# Comparing antibody mutations against a GIY-YIG domain-containing protein

The target is a GIY-YIG domain-containing protein from Halomonadaceae: MALTTTTWYLYLLECRRGTYVGITNDLTKRYQAHRTGKGARYTRAHPPTALLGAQPFPDRATASQAEYRLKQRTPDQKRHWARQWPVEGWHPESE

The starting antibody Fv, numbered sequentially along each chain, is: VH: QVQLVQSGAEVKKPGASVKVSCKASGYSLFSPILHWVRQAPGQGLEWMGYIQPLLEPTKYNEKFKGKATMTSDTSASTAYMELSSLRSDDTAVYYCARQLSYSKGAGYWGQGTTVTVSS VL: DIVMTQSPSTLSASVGDRVTITCKASQSVLKKVAWYQQKPGKAPKLLISDASTLQSGVPSRFSGSGSGTEFTLTISSLQPDDFATYFCQQSLFSLLTFGQGTKLEIK

Predicted structure:
Amino acid sequence: MALTTTTWYLYLLECRRGTYVGITNDLTKRYQAHRTGKGARYTRAHPPTALLGAQPFPDRATASQAEYRLKQRTPDQKRHWARQWPVEGWHPESE
Amino acid sequence: QVQLVQSGAEVKKPGASVKVSCKASGYSLFSPILHWVRQAPGQGLEWMGYIQPLLEPTKYNEKFKGKATMTSDTSASTAYMELSSLRSDDTAVYYCARQLSYSKGAGYWGQGTTVTVSS
Amino acid sequence: DIVMTQSPSTLSASVGDRVTITCKASQSVLKKVAWYQQKPGKAPKLLISDASTLQSGVPSRFSGSGSGTEFTLTISSLQPDDFATYFCQQSLFSLLTFGQGTKLEIK
């Protein structure tokens, strides 16, 4: 049995109104779920327009802890955090 | 320009504690990740952990859990590292270093703080 | 935890020489390797990020290569300013591990 390490991301979306904080192990798949109304109640009402940033974590537990703390921040603080974590080479139009 | 200015050298006895400061100028300490790294005399660089003030979780190298406590005061743009129960093998230069983005190395370093532990 | 094994420990060379320093990771770190130069009494200076990206202000005689578990720093023609200690460092998930260092000495 092989042990597989999967990267988890804490991410921030720009939405039609406001921002959305989440975690995922597949940024492209999760972004497309949000774009098609299958992601969350908030992003169904306010579809995403961009991925503002994503911080990688080695497991879901550590990403979840960071998610909780980021959600407690002001909108300006969330955007400031996101600018420090650009997702290099990522495009919303992945295949 | 980003600068990290650390507190001055310290001489301590075994069993004491010390608190090293790292003040940022030219940017907010608010984000990104700030690392602490030590270097014993004549030896290499040893990562101690990081603090990410905006998210407040601190990650420690397991070797330094219980030895080091990393905190920050974002209103003063200052990070702190406290070392407790000092021993002679804690004698080293202690650096703070700023990581600007994921996967990049630490591009900005403080000048270092020499902590000498001797009887 | 990821161990970075750097070789050689000491390297003697002359001005004008081409030198190569190697760093091996105990598991894949993708391209998340940085190289630092440190002179006595000074903080480390970042030379290379992401295995091969030269930092601004670093002379073009420095280059880095590799991915996965094996990485190299090359100085194509040594200058007097290049005699220093060099460290590799992995930064996967912002959890840092340094190599033991390579002291580059004038012959």
């Amino acid at each position: 049995m092989a042990l597989t390490t999967t990267t988890w991301y804490l991410y921030l979306l720009e939405c039609r109104r406001g921002t959305y904080v989440g975690i995922t192990n597949d940024l492209t798949k999760r972004y497309q779920a949000h774009r098609t109304g299958k992601g969350a109640r908030y992003t169904r009402a306010h579809p995403p327009t961009a991925l503002l940033g994503a911080q990688p974590f080695p497991d879901r537990a550590t990403a979840s802890q960071a998610e909780y703390r980021l959600k407690q921040r002001t909108p300006d603080q969330k955007r400031h955090w996101a600018r420090q974590w650009p997702v290099e080479g990522w495009h919303p139009e992945s295949e | 320009q980003v600068q990290l200015v650390q507190s001055g050298a310290e001489v301590k006895k075994p069993g004491a504690s010390v608190k090293v400061s790292c003040k940022a100028s030219g940017y907010s300490l608010f984000s990104p990740i700030l690392h602490w790294v030590r270097q014993a005399p004549g030896q290499g660089l040893e990562w101690m952990g990081y603090i990410q003030p905006l998210l407040e979780p601190t990650k420690y190298n397991e070797k330094f859990k219980g030895k080091a406590t990393m905190t920050s005061d974002t209103s003063a743009s200052t990070a702190y590292m406290e070392l407790s129960s000092l021993r002679s093998d804690d004698t080293a230069v202690y650096y703070c270093a700023r990581q600007l983005s994921y996967s990049k190395g630490a591009g900005y370093w403080g000048q270092g703080t020499t902590v000498t532990v001797s009887s | 935890d990821i161990v970075m094994t750097q070789s050689p420990s000491t390297l003697s060379a002359s001005v004008g020489d081409r030198v190569t320093i190697t760093c091996k990771a105990s598991q894949s770190v993708l391209k998340k390797v940085a190289w630092y130069q440190q002179k006595p009494g000074k903080a480390p200076k970042l030379l290379i990020s992401d295995a091969s990206t030269l930092q601004s202000g670093v002379p073009s005689r420095f280059s880095g290569s590799g991915s996965g578990t094996e990485f190299t720093l090359t100085i194509s023609s040594l200058q007097p300013d290049d005699f220093a200690t060099y460290f590799c460092q992995q930064s996967l998930f912002s959890l840092l591990t340094f190599g033991q260092g390579t002291k580059l000495e004038i012959k």

All structures and binding outcomes here are computational estimates, and none has been measured.

## Design 1: heavy-chain P32Y

In the presence of P32Y, predicted binding appears enhanced. The CDR-H1 proline only grazes target Q84, whereas tyrosine lies against it and forms a hydrogen bond. Heavy-chain L55 also gains contact with target L10. Better reach toward Q84 may explain the gain, as may freeing the backbone from proline. This design replaces the start as the reference, the best design so far and the basis for further mutations.

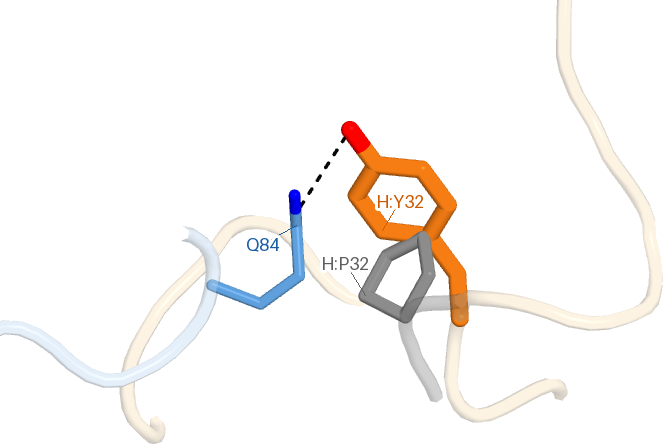
Heavy-chain P32Y beside target Q84, with the old side chain gray, the new one orange and the target blue. The close-ups each come from a single predicted structure, whose polar contacts are dashed; some don't hold up in repeat predictions, and the text doesn't count them.

## Design 2: heavy-chain E56Y

The computed binding call for E56Y is a large loss. In CDR-H2, glutamate forms salt bridges with target R69 and R73, while the tyrosine variant cannot be placed reliably. A bulky, neutral ring is probably a poor partner for this positively charged patch. The reference stands.

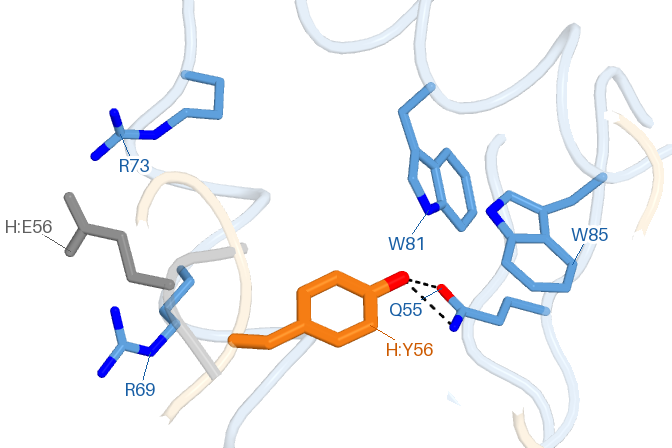
Heavy-chain E56Y with target Q55, R69, R73, W81 and W85.

## Design 3: heavy-chain L54I/light-chain S94G

L54I/S94G is predicted to weaken binding. In CDR-H2, isoleucine keeps leucine's contacts with target R73, Q77 and W81. In CDR-L3, glycine skims target W85 as serine does. Elsewhere, heavy-chain Q52 gains a hydrogen bond to W85, and heavy-chain L55 loses target L10. These shifts neither explain the loss clearly nor assign it to one mutation. Neither is kept.

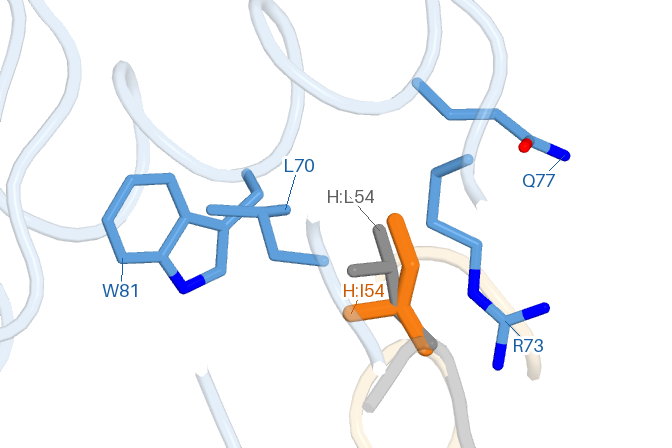
Heavy-chain L54I with target L70, R73, Q77 and W81.

## Design 4: light-chain L95D

With L95D present, modelled binding appears diminished. Neither residue at this CDR-L3 position touches the target consistently, so contacts offer no explanation. Replacing a hydrophobic side chain with a charged one might disturb the antibody's own packing. Leucine stays.

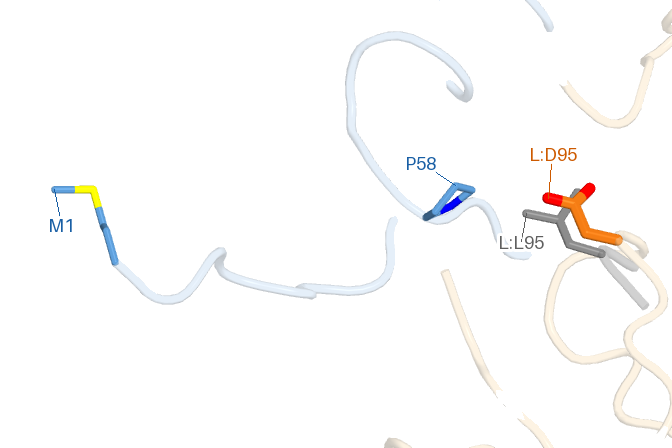
Light-chain L95D with target M1 and P58.

## Design 5: heavy-chain S31D

The predicted binding call for S31D is essentially no change. The CDR-H1 serine rests against target H80 and hydrogen-bonds to it, while aspartate only brushes H80 and Q84. That hydrogen bond therefore seems to contribute little. The reference keeps serine.

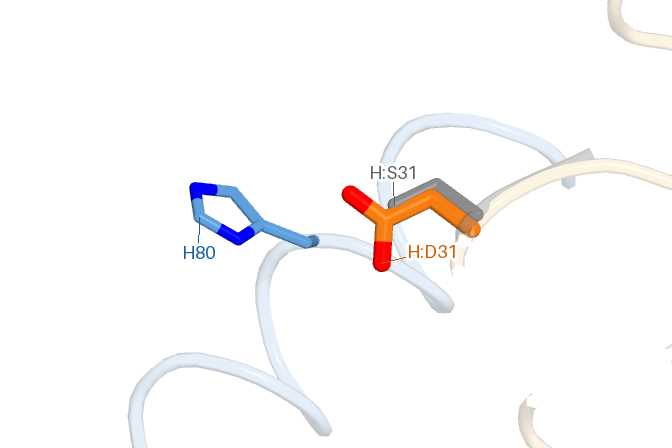
Heavy-chain S31D beside target H80.

## Design 6: heavy-chain L55P

L55P is expected to weaken binding severely. The CDR-H2 leucine nestles against target L10 and L70, a hydrophobic surface formed by a strand and a helix. With proline, no dependable binding arrangement emerges. Proline is shorter and restricts the backbone, so it may both vacate that surface and distort the loop. The mutation is dropped.

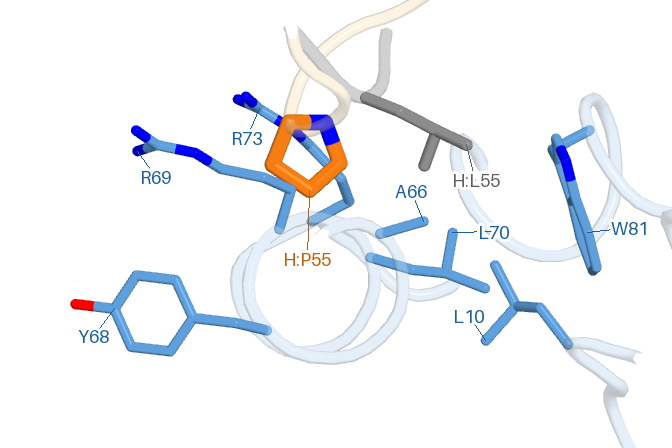
Heavy-chain L55P, laid onto the reference pose, with target residues including L10, A66, L70 and W81.

## Design 7: heavy-chain E56D

In the presence of E56D, computed binding appears stronger. Glutamate bridges to target R69 and R73, whereas the shorter aspartate pairs with R69 alone and also lies against it. A compact, less flexible acid may fit better here, even at the cost of the salt bridge to R73. E56D joins P32Y in the reference.

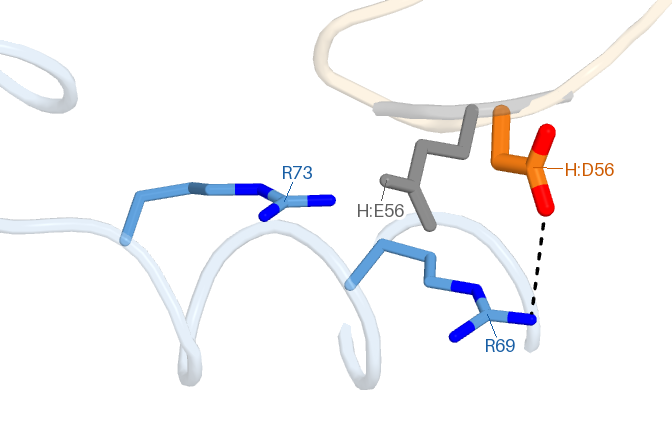
Heavy-chain E56D with target R69 and R73.

## Design 8: heavy-chain L54I

The modelled binding call for L54I alone is a gain. Isoleucine preserves the backbone hydrogen bond to target R73 and the packing against R73 and W81. It also reaches Q77, which leucine misses in the current reference, so its branched shape may suit this site. L54I is carried forward.

The loss in design 3 could therefore stem from light-chain S94G. However, heavy-chain position 56 also differs between these designs, so the effect of L54I may depend on its neighbor.

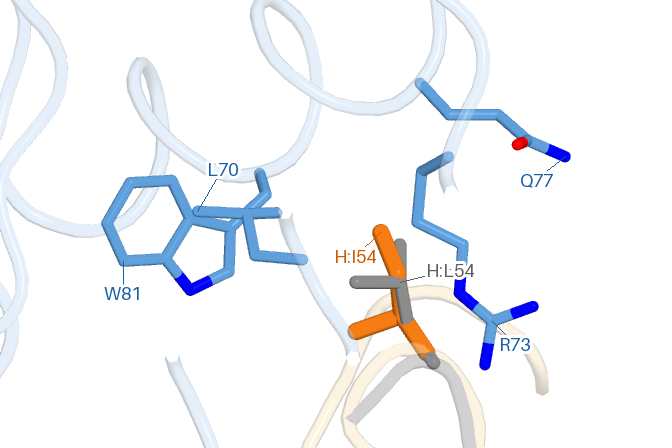
Heavy-chain L54I among target L70, R73, Q77 and W81.

## Design 9: heavy-chain S101Q

S101Q has no appreciable effect on predicted binding. The CDR-H3 serine touches target Q84, and glutamine adds contact with P86 and a hydrogen bond to the R83 backbone. Heavy-chain Y32 gains a hydrogen bond to Q84, while heavy-chain Y102 shifts from target P86 and E88 to P56 and W85. The cost of ordering a long polar side chain may offset the added contacts. Serine remains.

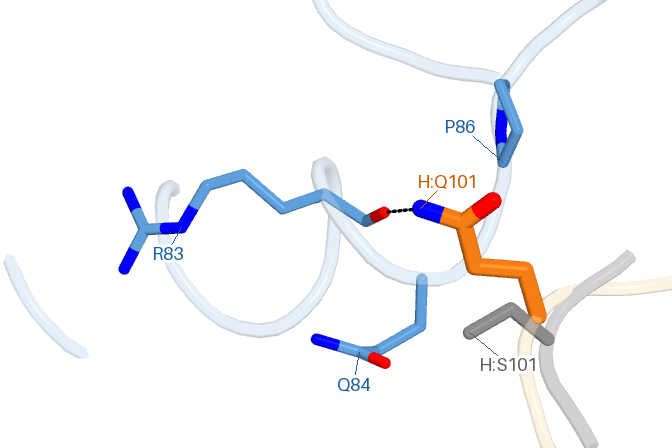
Heavy-chain S101Q with target R83, Q84 and P86.

## Design 10: heavy-chain S101T

With S101T in place, computed binding appears unaffected. Threonine meets target Q84 just as serine does, and heavy-chain Y102 loses contact with target E88. The extra methyl group seems tolerated but unhelpful, and the reference is unchanged.

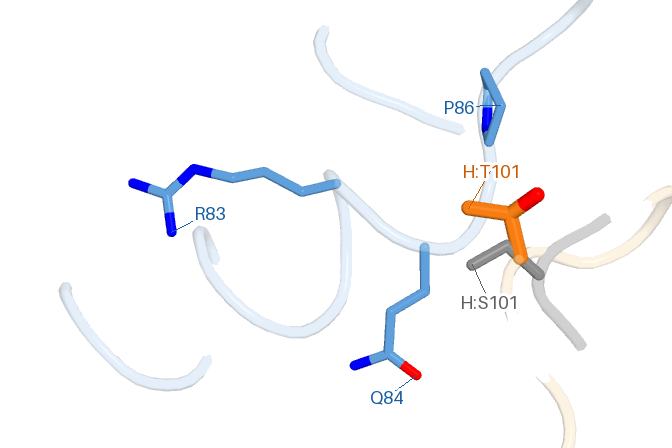
Heavy-chain S101T with target R83, Q84 and P86.

## Design 11: heavy-chain D56Q/light-chain F93M

The predicted binding call for D56Q/F93M is a loss. Glutamine still touches target R69 but lacks the charge for a salt bridge. In CDR-L3, methionine retains target T7 and P56 but gives up phenylalanine's contacts with F57 and P58. Heavy-chain S31 also loses its hydrogen bond to target H80. Either mutation could be responsible, and both are discarded.

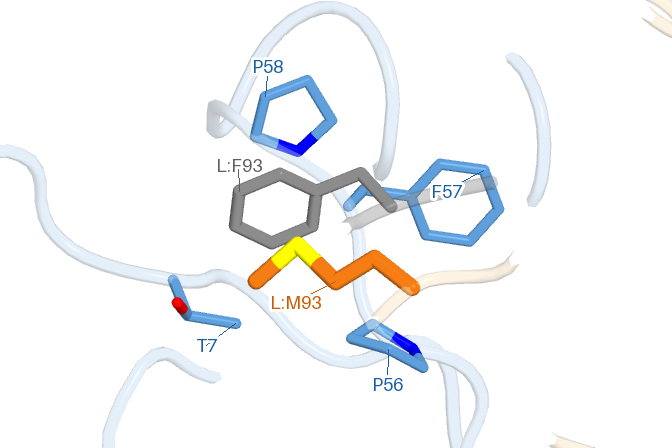
Light-chain F93M with target T7, P56, F57 and P58.

## Design 12: heavy-chain S101I

S101I leaves modelled binding about the same. Isoleucine keeps serine's contact with target Q84 and extends to P86. Polar and hydrophobic replacements fare alike here, suggesting that this position has little influence. The reference again retains serine.

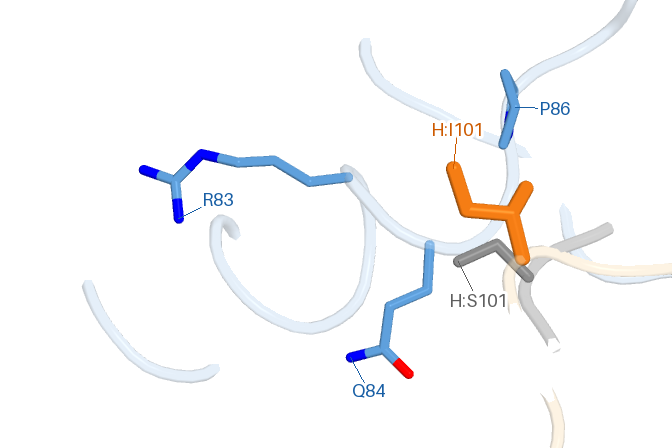
Heavy-chain S101I with target R83, Q84 and P86.

## Design 13: light-chain F93M

In the presence of F93M alone, predicted binding appears diminished. Methionine holds on to target T7, P56 and F57 but loses P58. A flat aromatic ring probably covers this proline-rich surface better than a flexible chain does. F93M could thus account for the loss in design 11, leaving the separate effect of heavy-chain D56Q unknown. Phenylalanine stays.

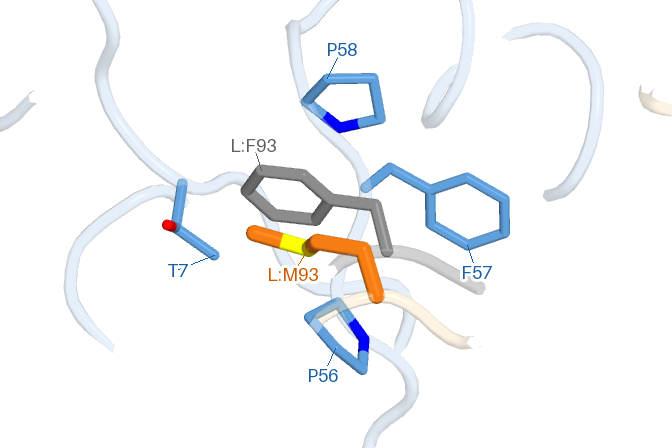
Light-chain F93M beside target T7, P56, F57 and P58.

## Design 14: heavy-chain P57L/light-chain L30S

The computed binding call for P57L/L30S is a gain. In the reference, the CDR-H2 proline makes no lasting target contact, whereas leucine reaches target F57 and Q65. Position 30 in CDR-L1 has no consistent contact with either side chain. Heavy-chain Y102 gains target W85, and heavy-chain S31 loses its hydrogen bond to target H80. The new leucine packing is a plausible cause, but neither mutation is tested alone. Both enter the reference.

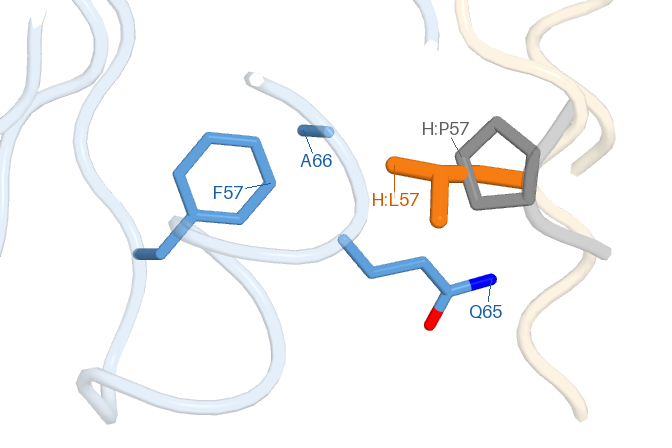
Heavy-chain P57L with target F57, Q65 and A66.

## Design 15: heavy-chain Y102F

Y102F is predicted to have little effect on binding. The CDR-H3 tyrosine lies against target P56 and W85. Phenylalanine instead meets P86, and its backbone hydrogen-bonds to that of target Q84. The two arrangements may be of similar value. Tyrosine is retained.

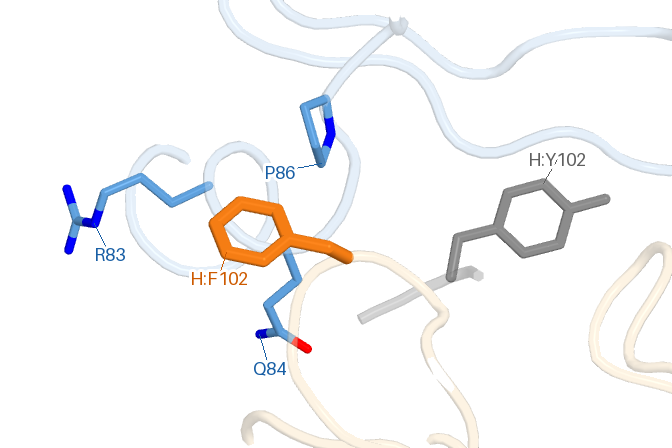
Heavy-chain Y102F, with the old binder laid onto the new pose, beside target R83, Q84 and P86.

## Design 16: heavy-chain Y32Q

With Y32Q present, modelled binding appears largely unaffected. Tyrosine contacts target H80 and Q84, while glutamine keeps only Q84, and heavy-chain S31 loses its backbone hydrogen bond to Q84. An aromatic ring seems unnecessary here, which fits the idea that design 1 benefits from reaching Q84 or removing proline. The reference stands.

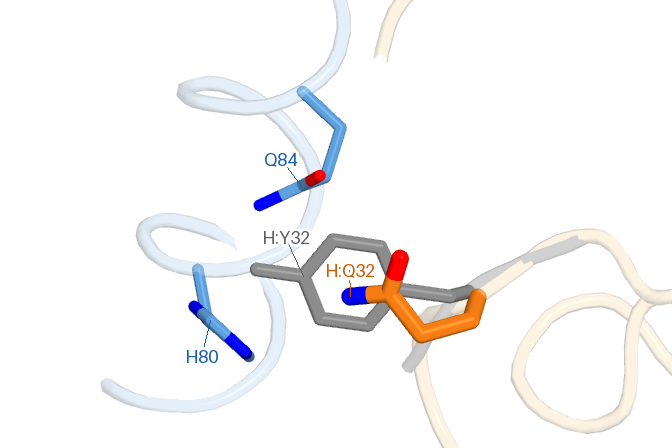
Heavy-chain Y32Q with target H80 and Q84.

## What this target wants from a binder

The overall best is design 14, which carries heavy-chain P32Y/L54I/E56D/P57L and light-chain L30S. It is predicted to bind far better than the start, and its interface is modelled with confidence.

Its sequence is: VH: QVQLVQSGAEVKKPGASVKVSCKASGYSLFSYILHWVRQAPGQGLEWMGYIQPILDLTKYNEKFKGKATMTSDTSASTAYMELSSLRSDDTAVYYCARQLSYSKGAGYWGQGTTVTVSS VL: DIVMTQSPSTLSASVGDRVTITCKASQSVSKKVAWYQQKPGKAPKLLISDASTLQSGVPSRFSGSGSGTEFTLTISSLQPDDFATYFCQQSLFSLLTFGQGTKLEIK

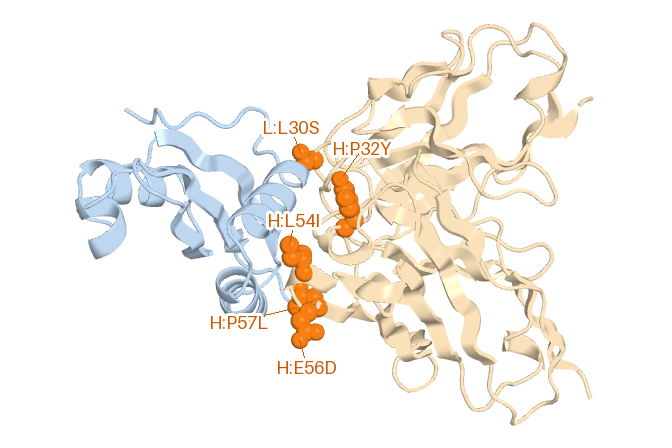
The final complex, with the target pale blue, the binder pale orange and side chains that differ from the start as orange spheres.

The predictions favor a heavy-chain CDR-H2 that surrounds a short acid with hydrophobic side chains. I54 sits against target R73, Q77 and W81, L55 covers target L10, A66 and L70, and D56 pairs with target R69. Heavy-chain L57 reaches target F57 and Q65, although its benefit is seen only together with light-chain L30S.

Outside that loop, they favor aromatic light-chain F93 against target T7 and P56 to P58, and a heavy-chain residue 32 that reaches target Q84, whether tyrosine or glutamine. Heavy-chain positions 31, 101 and 102 tolerate the replacements tried without benefiting, so added contacts alone do not ensure better predicted binding.

The predictions weigh most heavily against proline at heavy-chain 55 and tyrosine at heavy-chain 56. They also disfavor methionine at light-chain 93 and aspartate at light-chain 95, even though the latter position does not consistently touch the target.